# An antibody Fv against TsaB, change by change

We began with an antibody Fv whose loops sat across a largely hydrophobic helical patch and a neighboring loop of its target. That target was TsaB from the Patescibacteria group, the type 1 dimerization subunit of the tRNA (adenosine(37)-N6)-threonylcarbamoyltransferase complex. Every structure and binding outcome here was predicted by computation, not measured.

The target sequence: MNTILFIDTTSNEIIKVGLIINGEEHSVEQNLDKKKAQALLPLIEKILKEKKLKLQDISGIQVNPGPGSFTGIRVGLTIANTLAFLLKVPLNGKPVGEMIDPIY

The starting Fv: VH: EVQLVESGGGLVQPGRSLRLSCTASGFTFSEAVMSWVRQAPGKGLEWVAEIRPKIFFSHTEYAESVKGRFTISRDDSKSIVYLQMNSLRTEDTALYYCTRNHVQQLEGTSKLAAYMDVWGKGTTVTVSS VL: DIQMTQSPSSVSASVGDRVTITCRASQSVSYLLNWYQQKPGKAPKLLIYAASYLQSGVPSRFSGSGSGTDFTLTISSLQPEDFASYFCQQPRSYPVTFGGGTKVEME

Modelled complex:
């Protein structure tokens, strides 16, 4: 099974998280509120649980580096870079360990 | 001042269970990635298991040789990492080290590194009839 | 799984000698390669991370090089405290794996 986690925090209004499971996209969105930066990891946990998947089932991560919300991009990239490295999976097709930098 | 102290080793018969503990001090344990590494007498180092911080769902990974028998867990309130070892075999006989794994961005680059920067003294597990 | 093969398995050397230890990975680990030192009866100690970066407090006589599958640890002038075993380790893929070790012993 090939499961790609994708993360898009470039919007000032929503956070989008999804899974691409064997080429089919499944996504959730959440409106930003007072808990903006804190919402990303719980949303990832939620979509994995809904699909009865664990973090170890993720084979790669895709993150939107921008352009867009300055603060949103930094949060998304920080989480994506760290999570991909800890899971030892590619991020945006880059070799494990190589970070994705923001586009401003 | 950063310390890792393992305990709970001993002599047990095959098929029995044992629980190792590793008490951490001198750093923010709740943010750390923790591992167990073992070394059989006169042999090299073998990675056993790893557990991530709670913010990353305390995600775990295991060596194939222990998968299904060993469980790594953590108690952030006590700064302790555990290794529950069930269905022990003679080949599990080893000195078990607790380690802290550090993740670092290499200065001046867009690259991450990971390494075991803190090791305990280890606790001995002997599995023998 | 990524197998790590160290050579030599042992080397006899004298104080002042240049010692070179190699580590080969069965698949590329890019720059993600660490070196540890272990003295008898002691826990391993990190020497080098990311192929060539010296850990704080490690003497400059230790150096690391390589990328991909081939890596080298060099001790430029062996000191009495350097008689020990040395292990490479890749953090690139699960399972995390160590080399079999190289024992540096007094001639």
């Amino acid at each position: 099974m090939n499961t790609i986690l994708f993360i898009d925090t470039t919007s000032n209004e929503i956070i989008k998280v999804g899974l691409i499971i064997n080429g089919e996209e499944h996504s959730v969105e959440q409106n930003l509120d007072k808990k903006k930066a804190q919402a990303l990891l719980p949303l990832i946990e939620k979509i994995l649980k809904e699909k009865k998947l664990k973090l170890q089932d993720i084979s790669g991560i895709q993150v939107n580096p921008g352009p867009g919300s300055f603060t949103g991009i930094r949060v998304g990239l920080t989480i994506a870079n760290t999570l991909a490295f800890l899971l030892k999976v590619p991020l945006n097709g880059k070799p494990v360990g190589e970070m994705i930098d923001p586009i401003y | 001042e950063v310390q890792l102290v393992e305990s709970g080793g001993g002599l047990v018969q095959p098929g029995r269970s044992l629980r190792l503990s590793c008490t951490a001090s001198g750093f923010t344990f709740s943010e750390a990635v923790m591992s167990w590494v073992r070394q059989a007498p006169g042999k090299g180092l073998e990675w056993v298991a790893e557990i991530r911080p709670k913010i990353f769902f305390s995600h775990t990974e295991y060596a194939e040789s222990v998968k299904g028998r060993f469980t790594i867990s953590r108690d952030d309130s006590k700064s302790i990492v555990y290794l529950q070892m069930n269905s022990l075999r003679t080949e599990d006989t080893a000195l078990y080290y607790c380690t802290r794994n550090h993740v670092q961005q290499l200065e001046g680059t867009s690259k991450l590194a990971a390494y075991m920067d803190v090791w305990g003294k280890g606790t001995t597990v002997t599995v023998s009839s | 799984d990524i197998q790590m093969t160290q050579s030599p398995s042992s080397v006899s050397a004298s104080v002042g000698d240049r010692v070179t230890i190699t580590c080969r990975a069965s698949q590329s680990v890019s720059y993600l390669l660490n070196w540890y030192q272990q003295k008898p009866g002691k826990a391993p100690k990190l020497l080098i991370y990311a192929a060539s970066y010296l850990q704080s407090g490690v003497p400059s006589r230790f150096s690391g090089s390589g990328s991909g599958t081939d890596f080298t640890l060099t001790i430029s002038s062996l000191q009495p405290e350097d008689f020990a075993s040395y292990f490479c380790q890749q953090p690139r893929s699960y399972p995390v794996t160590f080399g079999g070790g190289t024992k540096v012993e007094m001639e």

Numbering is sequential along each chain, and antibody residues are marked heavy or light.

In CDR-H2, heavy F56 nestled among target L41, T82, L83 and L86, while heavy F57 lay against target L41, E45 and L55. CDR-H3 covered target F85, with heavy S110 and L112 making backbone-to-backbone hydrogen bonds to target M99 and G97, respectively. The light chain met target F85, K88 and V96. Finally, heavy R52 and light Y94 both hydrogen-bonded to the backbone of target L86. This was our first template, meaning the best design so far.

## 1. Light Y94F

The model's output for light Y94F was improved binding. Removing the hydroxyl cost the hydrogen bond to target L86, but the ring stayed against target K88, which now also had the like-charged heavy R52 nearby. These contacts did not explain the gain, though they suggested the bond was dispensable. This mutant became the template.

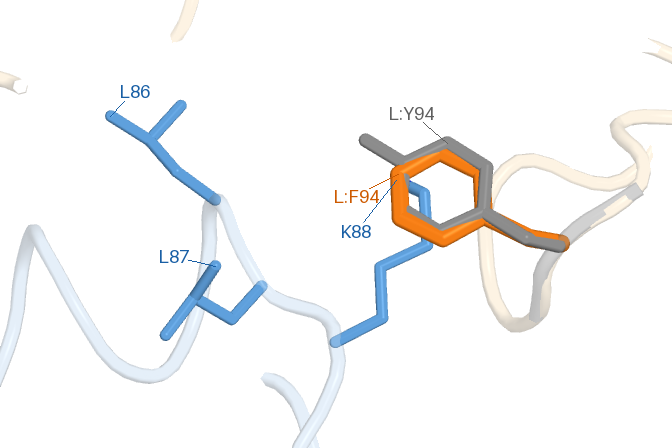
Light Y94F is shown with the old side chain in gray, the new one in orange, and target L86, L87 and K88 in blue. In every panel, a dashed line is a polar contact in that particular model; the text follows the consensus of the predictions, so the two can differ.

## 2. Heavy L112K and light Y31H/S93T

Introducing heavy L112K and light Y31H/S93T lowered predicted affinity. The lysine kept leucine's contacts and added target N81, but brought a charge beside the nonpolar target F85 and M99. Light H31 touched target G97 without tyrosine's hydrogen bond, and light 93 only grazed target K88 either way. The charge or the missing bond may have hurt, but we could not separate them. The template stood.

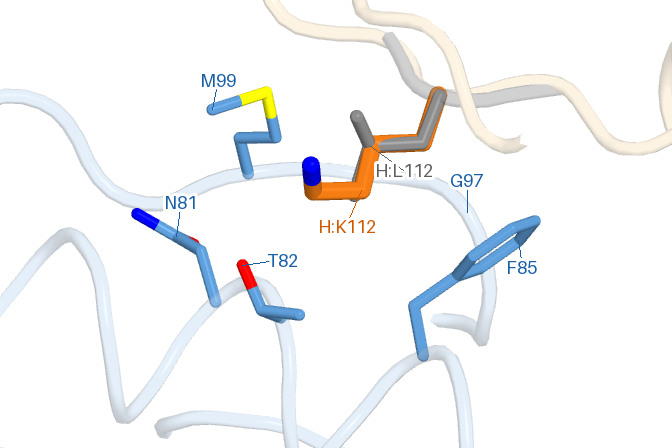
Heavy L112K is shown with target N81, T82, F85, G97 and M99.

## 3. Light Y31T

The light Y31T mutant's affinity was estimated to be below the template's. Tyrosine had hydrogen-bonded to the backbone of target G97, whereas the short threonine found no lasting contact. Histidine had also lost that bond, so tyrosine's long reach to its hydroxyl probably mattered. Light Y31 stayed.

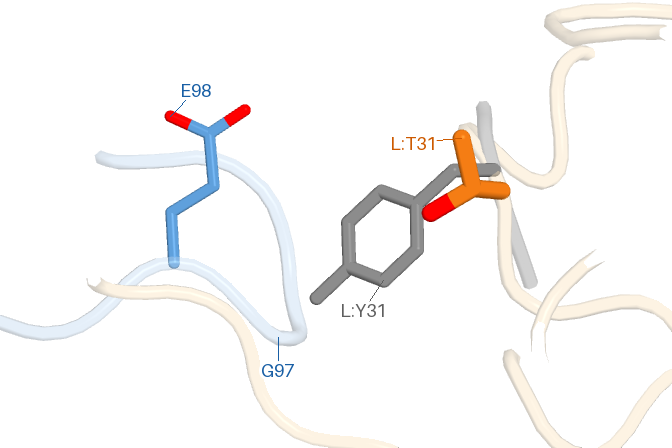
Light Y31T is shown with target G97 and E98.

## 4. Heavy F57D

When heavy F57D went in, predicted affinity fell. The ring's contacts with target L41, E45 and L55 gave way to a carboxylate near the negative target E45. Lost packing and repulsion likely outweighed a new contact between heavy S110 and target M99. The change was dropped.

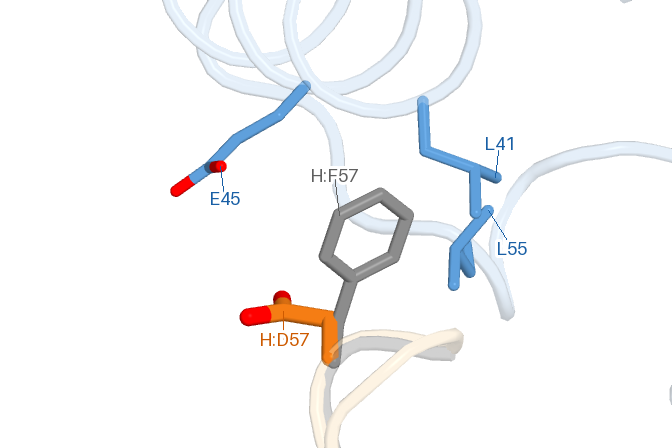
Heavy F57D is shown with target L41, E45 and L55.

## 5. Heavy Q105V

What happened to modelled binding with heavy Q105V was that it stayed about level. Glutamine and valine both rested on target M99, suggesting that either could supply the modest surface needed there. The template kept glutamine.

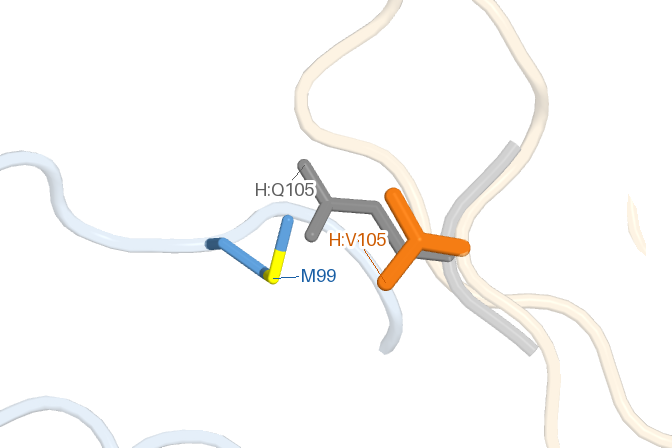
Heavy Q105V is shown with target M99.

## 6. Heavy A113G

Honestly, heavy A113G looked like a step backward in the prediction. Both residues merely brushed target F85, and heavy K111 gained a contact with target E98, so the contacts offered no explanation. Perhaps glycine made CDR-H3 floppier and costlier to hold in place. Alanine remained.

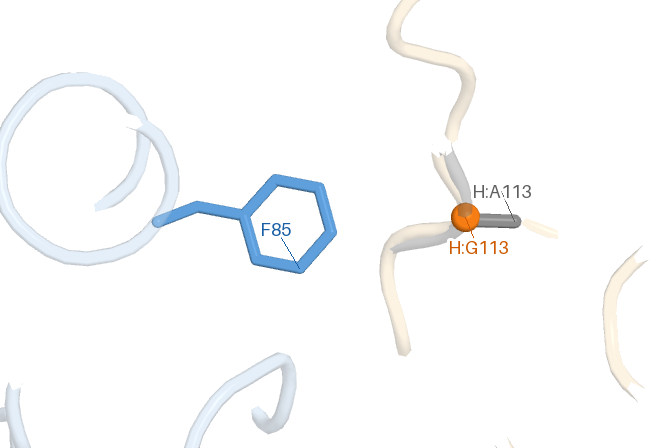
Heavy A113G is shown with target F85.

## 7. Heavy F57E

For heavy F57E, the model reported impaired binding. Glutamate kept the ring's contact with target L55, but lost target L41 and put a negative charge near target E45. Heavy F56 also came away from target L41. With both acids faring worse, we could infer a preference for an uncharged, hydrophobic group, and heavy F57 stayed.

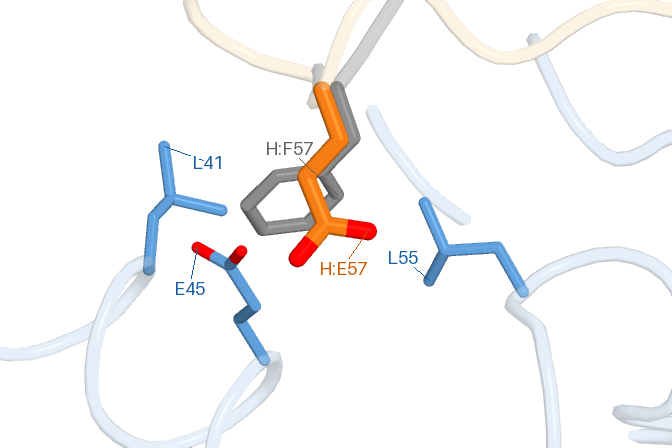
Heavy F57E is shown with target L41, E45 and L55.

## 8. Light L32F

Introducing light L32F lowered predicted affinity sharply. Phenylalanine touched target F85 and V96 just as leucine had, but consider the rest of the interface. Light Y31 lost its hydrogen bond to target G97, and heavy H59 lost a contact with target L87. The bulkier ring may have shifted how the whole Fv sat. Leucine was retained.

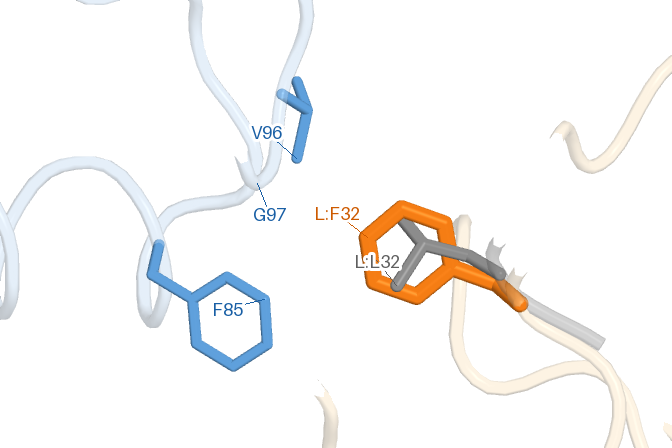
Light L32F is shown with target F85, V96 and G97.

## 9. Heavy I55E/L112M and light R92Y

With heavy I55E/L112M and light R92Y, affinity was estimated to exceed the template's. Heavy E55 made less contact with target L41 than isoleucine had. Heavy M112 preserved the contacts with target F85 and M99 and the backbone bond to target G97, and both it and light Y31 now pressed against that glycine. Light Y92 took over arginine's contact with target V96.

Flexible methionine may have fitted the loop better, and tyrosine may have suited a nonpolar neighbor, but no change was tested alone. All three entered the template, joining light Y94F.

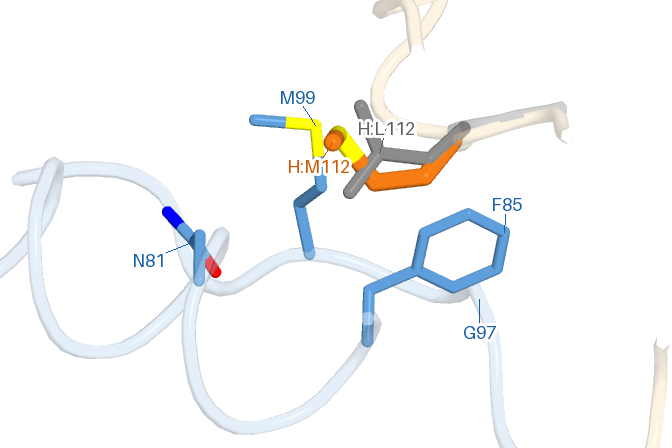
Heavy L112M is shown with target N81, F85, G97 and M99.

## 10. Heavy F56L/Q105L and light Y92F

When heavy F56L/Q105L and light Y92F went in, computed affinity fell steeply. Heavy L56 held on to target L86 but gave up the ring's contacts with target L41, T82 and L83. Heavy L105 scarcely reached target M99, where glutamine had rested, and heavy M112 lost its packing against target G97. Light F92 still met target V96. The emptied space at heavy 56 was the likeliest cause, though an unproven one. The template was unchanged.

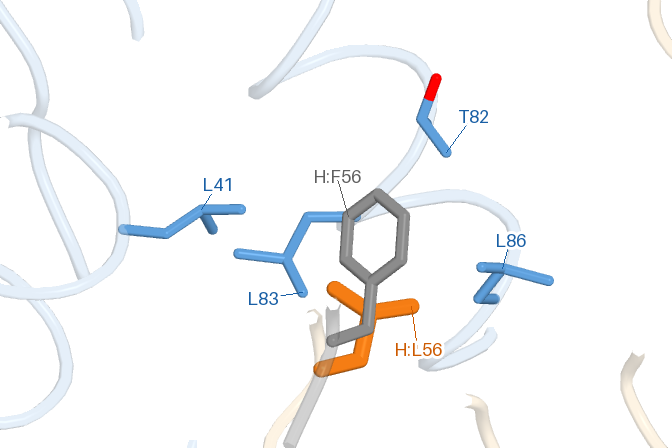
Heavy F56L is shown with target L41, T82, L83 and L86.

## 11. Light S30G

With light S30G, predicted binding more or less stayed put. Serine had only skimmed target E98, and glycine made no consistent contact, so there was apparently little to lose. The template kept serine.

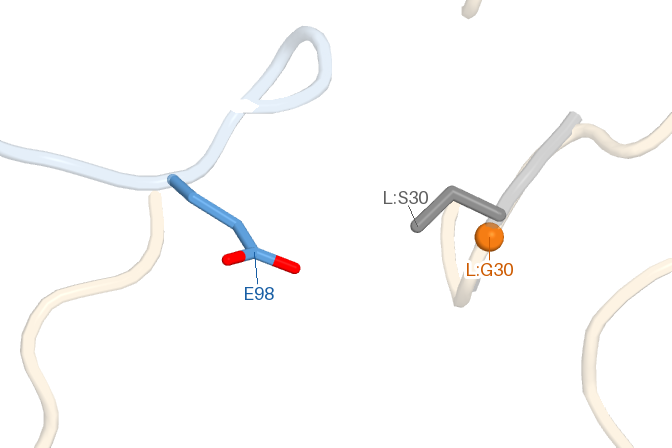
Light S30G is shown with target E98.

## 12. Heavy R52K and light S30T/L32V

Frankly, heavy R52K with light S30T/L32V looked like a setback in the model. Lysine still touched target L86, but lacked arginine's hydrogen bond and its close approach to target K88. Light T30 met target P95, where serine had skimmed target E98. Light V32 lost target F85 and nearly lost target V96. Taken with light L32F, that hinted at a narrow size preference, although the other changes could have contributed. None was kept.

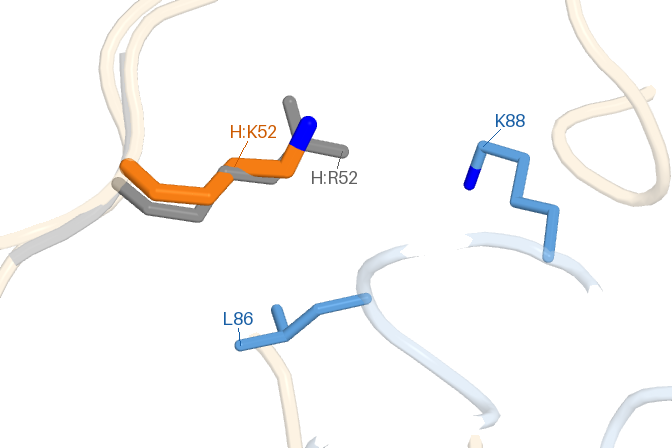
Heavy R52K is shown with target L86 and K88.

## 13. Light V96W

The model's verdict on light V96W was greatly impaired binding. Valine and tryptophan each made only glancing contact with target K88, but light F94 lost a contact it had in the template with target L87. That alone hardly explained so large a drop. This position usually lies near the heavy chain, so tryptophan may have crowded the antibody's own loops. Valine stayed.

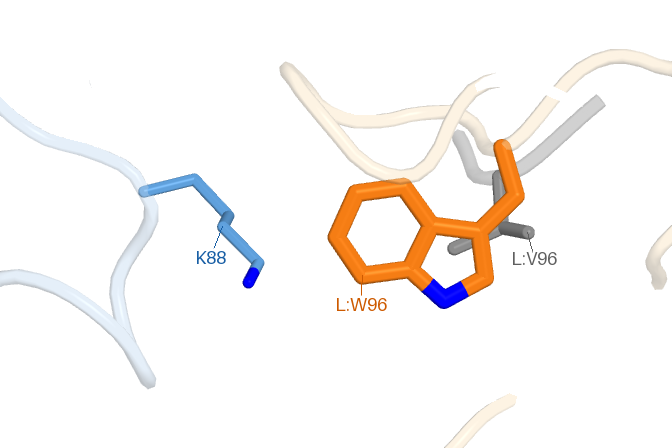
Light V96W is shown with target K88.

## 14. Heavy R52L

Introducing heavy R52L raised predicted affinity. Arginine had hydrogen-bonded to target L86 and leaned against it, while holding a positive charge near target K88. Leucine kept just the nonpolar contact. Shedding the charge was plausibly worth more than the bond, and the earlier lysine had still carried that charge. This mutant became the template.

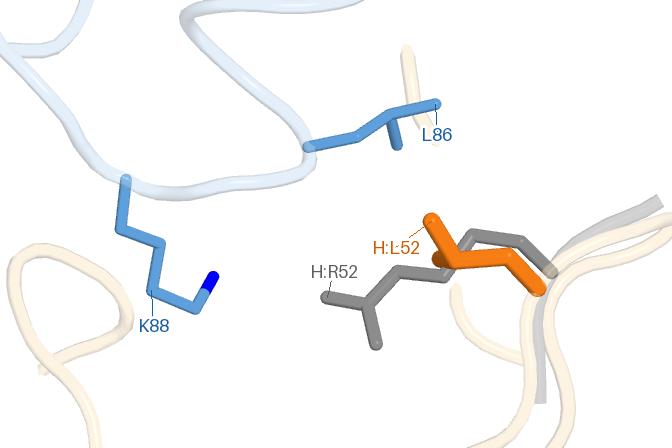
Heavy R52L is shown with target L86 and K88.

## 15. Heavy L52D/H59Y/S110F

The heavy L52D/H59Y/S110F mutant's affinity was estimated to be lower than the template's. Heavy D52 still touched target L86, now setting a charge against a hydrophobic residue. Heavy Y59 added target L87 to histidine's contacts with target L55 and Q56. Heavy F110 kept the backbone bond to target M99 and lay against target M99 and D101, but lost serine's hydrogen bond to the latter. Burying an acid or losing that bond may have outweighed the added packing. The template stood.

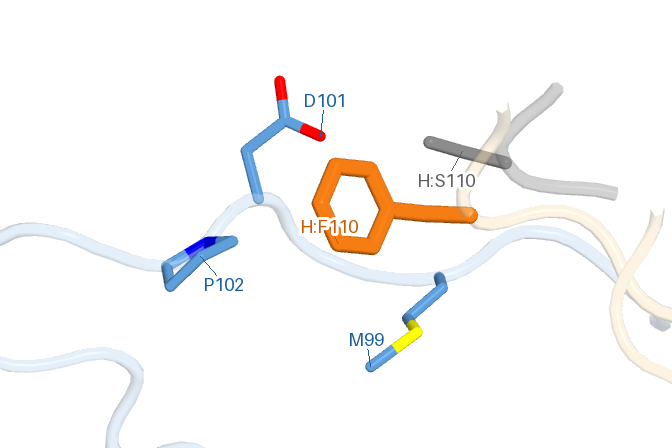
Heavy S110F is shown with target M99, D101 and P102.

## What this target wanted

The best design was mutant 14, carrying heavy R52L/I55E/L112M and light R92Y/Y94F. It was predicted to bind far better than the starting Fv, with a confidently modelled interface.

The final Fv: VH: EVQLVESGGGLVQPGRSLRLSCTASGFTFSEAVMSWVRQAPGKGLEWVAEILPKEFFSHTEYAESVKGRFTISRDDSKSIVYLQMNSLRTEDTALYYCTRNHVQQLEGTSKMAAYMDVWGKGTTVTVSS VL: DIQMTQSPSSVSASVGDRVTITCRASQSVSYLLNWYQQKPGKAPKLLIYAASYLQSGVPSRFSGSGSGTDFTLTISSLQPEDFASYFCQQPYSFPVTFGGGTKVEME

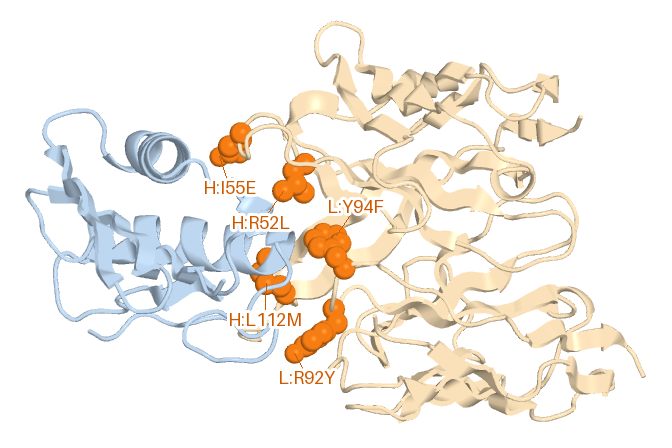
The final complex is shown with the target in pale blue, the binder in pale orange, and the side chains that differ from the start as orange spheres.

So what should you take away? On the target's helices, the predictions favored hydrophobic coverage: phenylalanines at heavy 56 and 57, and leucine at heavy 52 against target L86. Around target F85, V96 and M99, they favored leucine at light 32, along with heavy M112 and light Y92, though those two were only shown to help jointly with heavy E55. Beside target K88, phenylalanine was preferred to tyrosine at light 94.

Along the target's loop, the favored designs kept the hydrogen bonds from light Y31 and heavy 112 to target G97, and from heavy S110 to target M99 and D101. Those to target L86 were expendable.

The predictions argued against acids at heavy 57, a short side chain at light 31, glycine at heavy 113 and, especially, large rings at light 32 or 96. Less certainly, because other changes came along, they also argued against shrinking heavy 56 or light 32, and against aspartate at heavy 52 or lysine at heavy 112.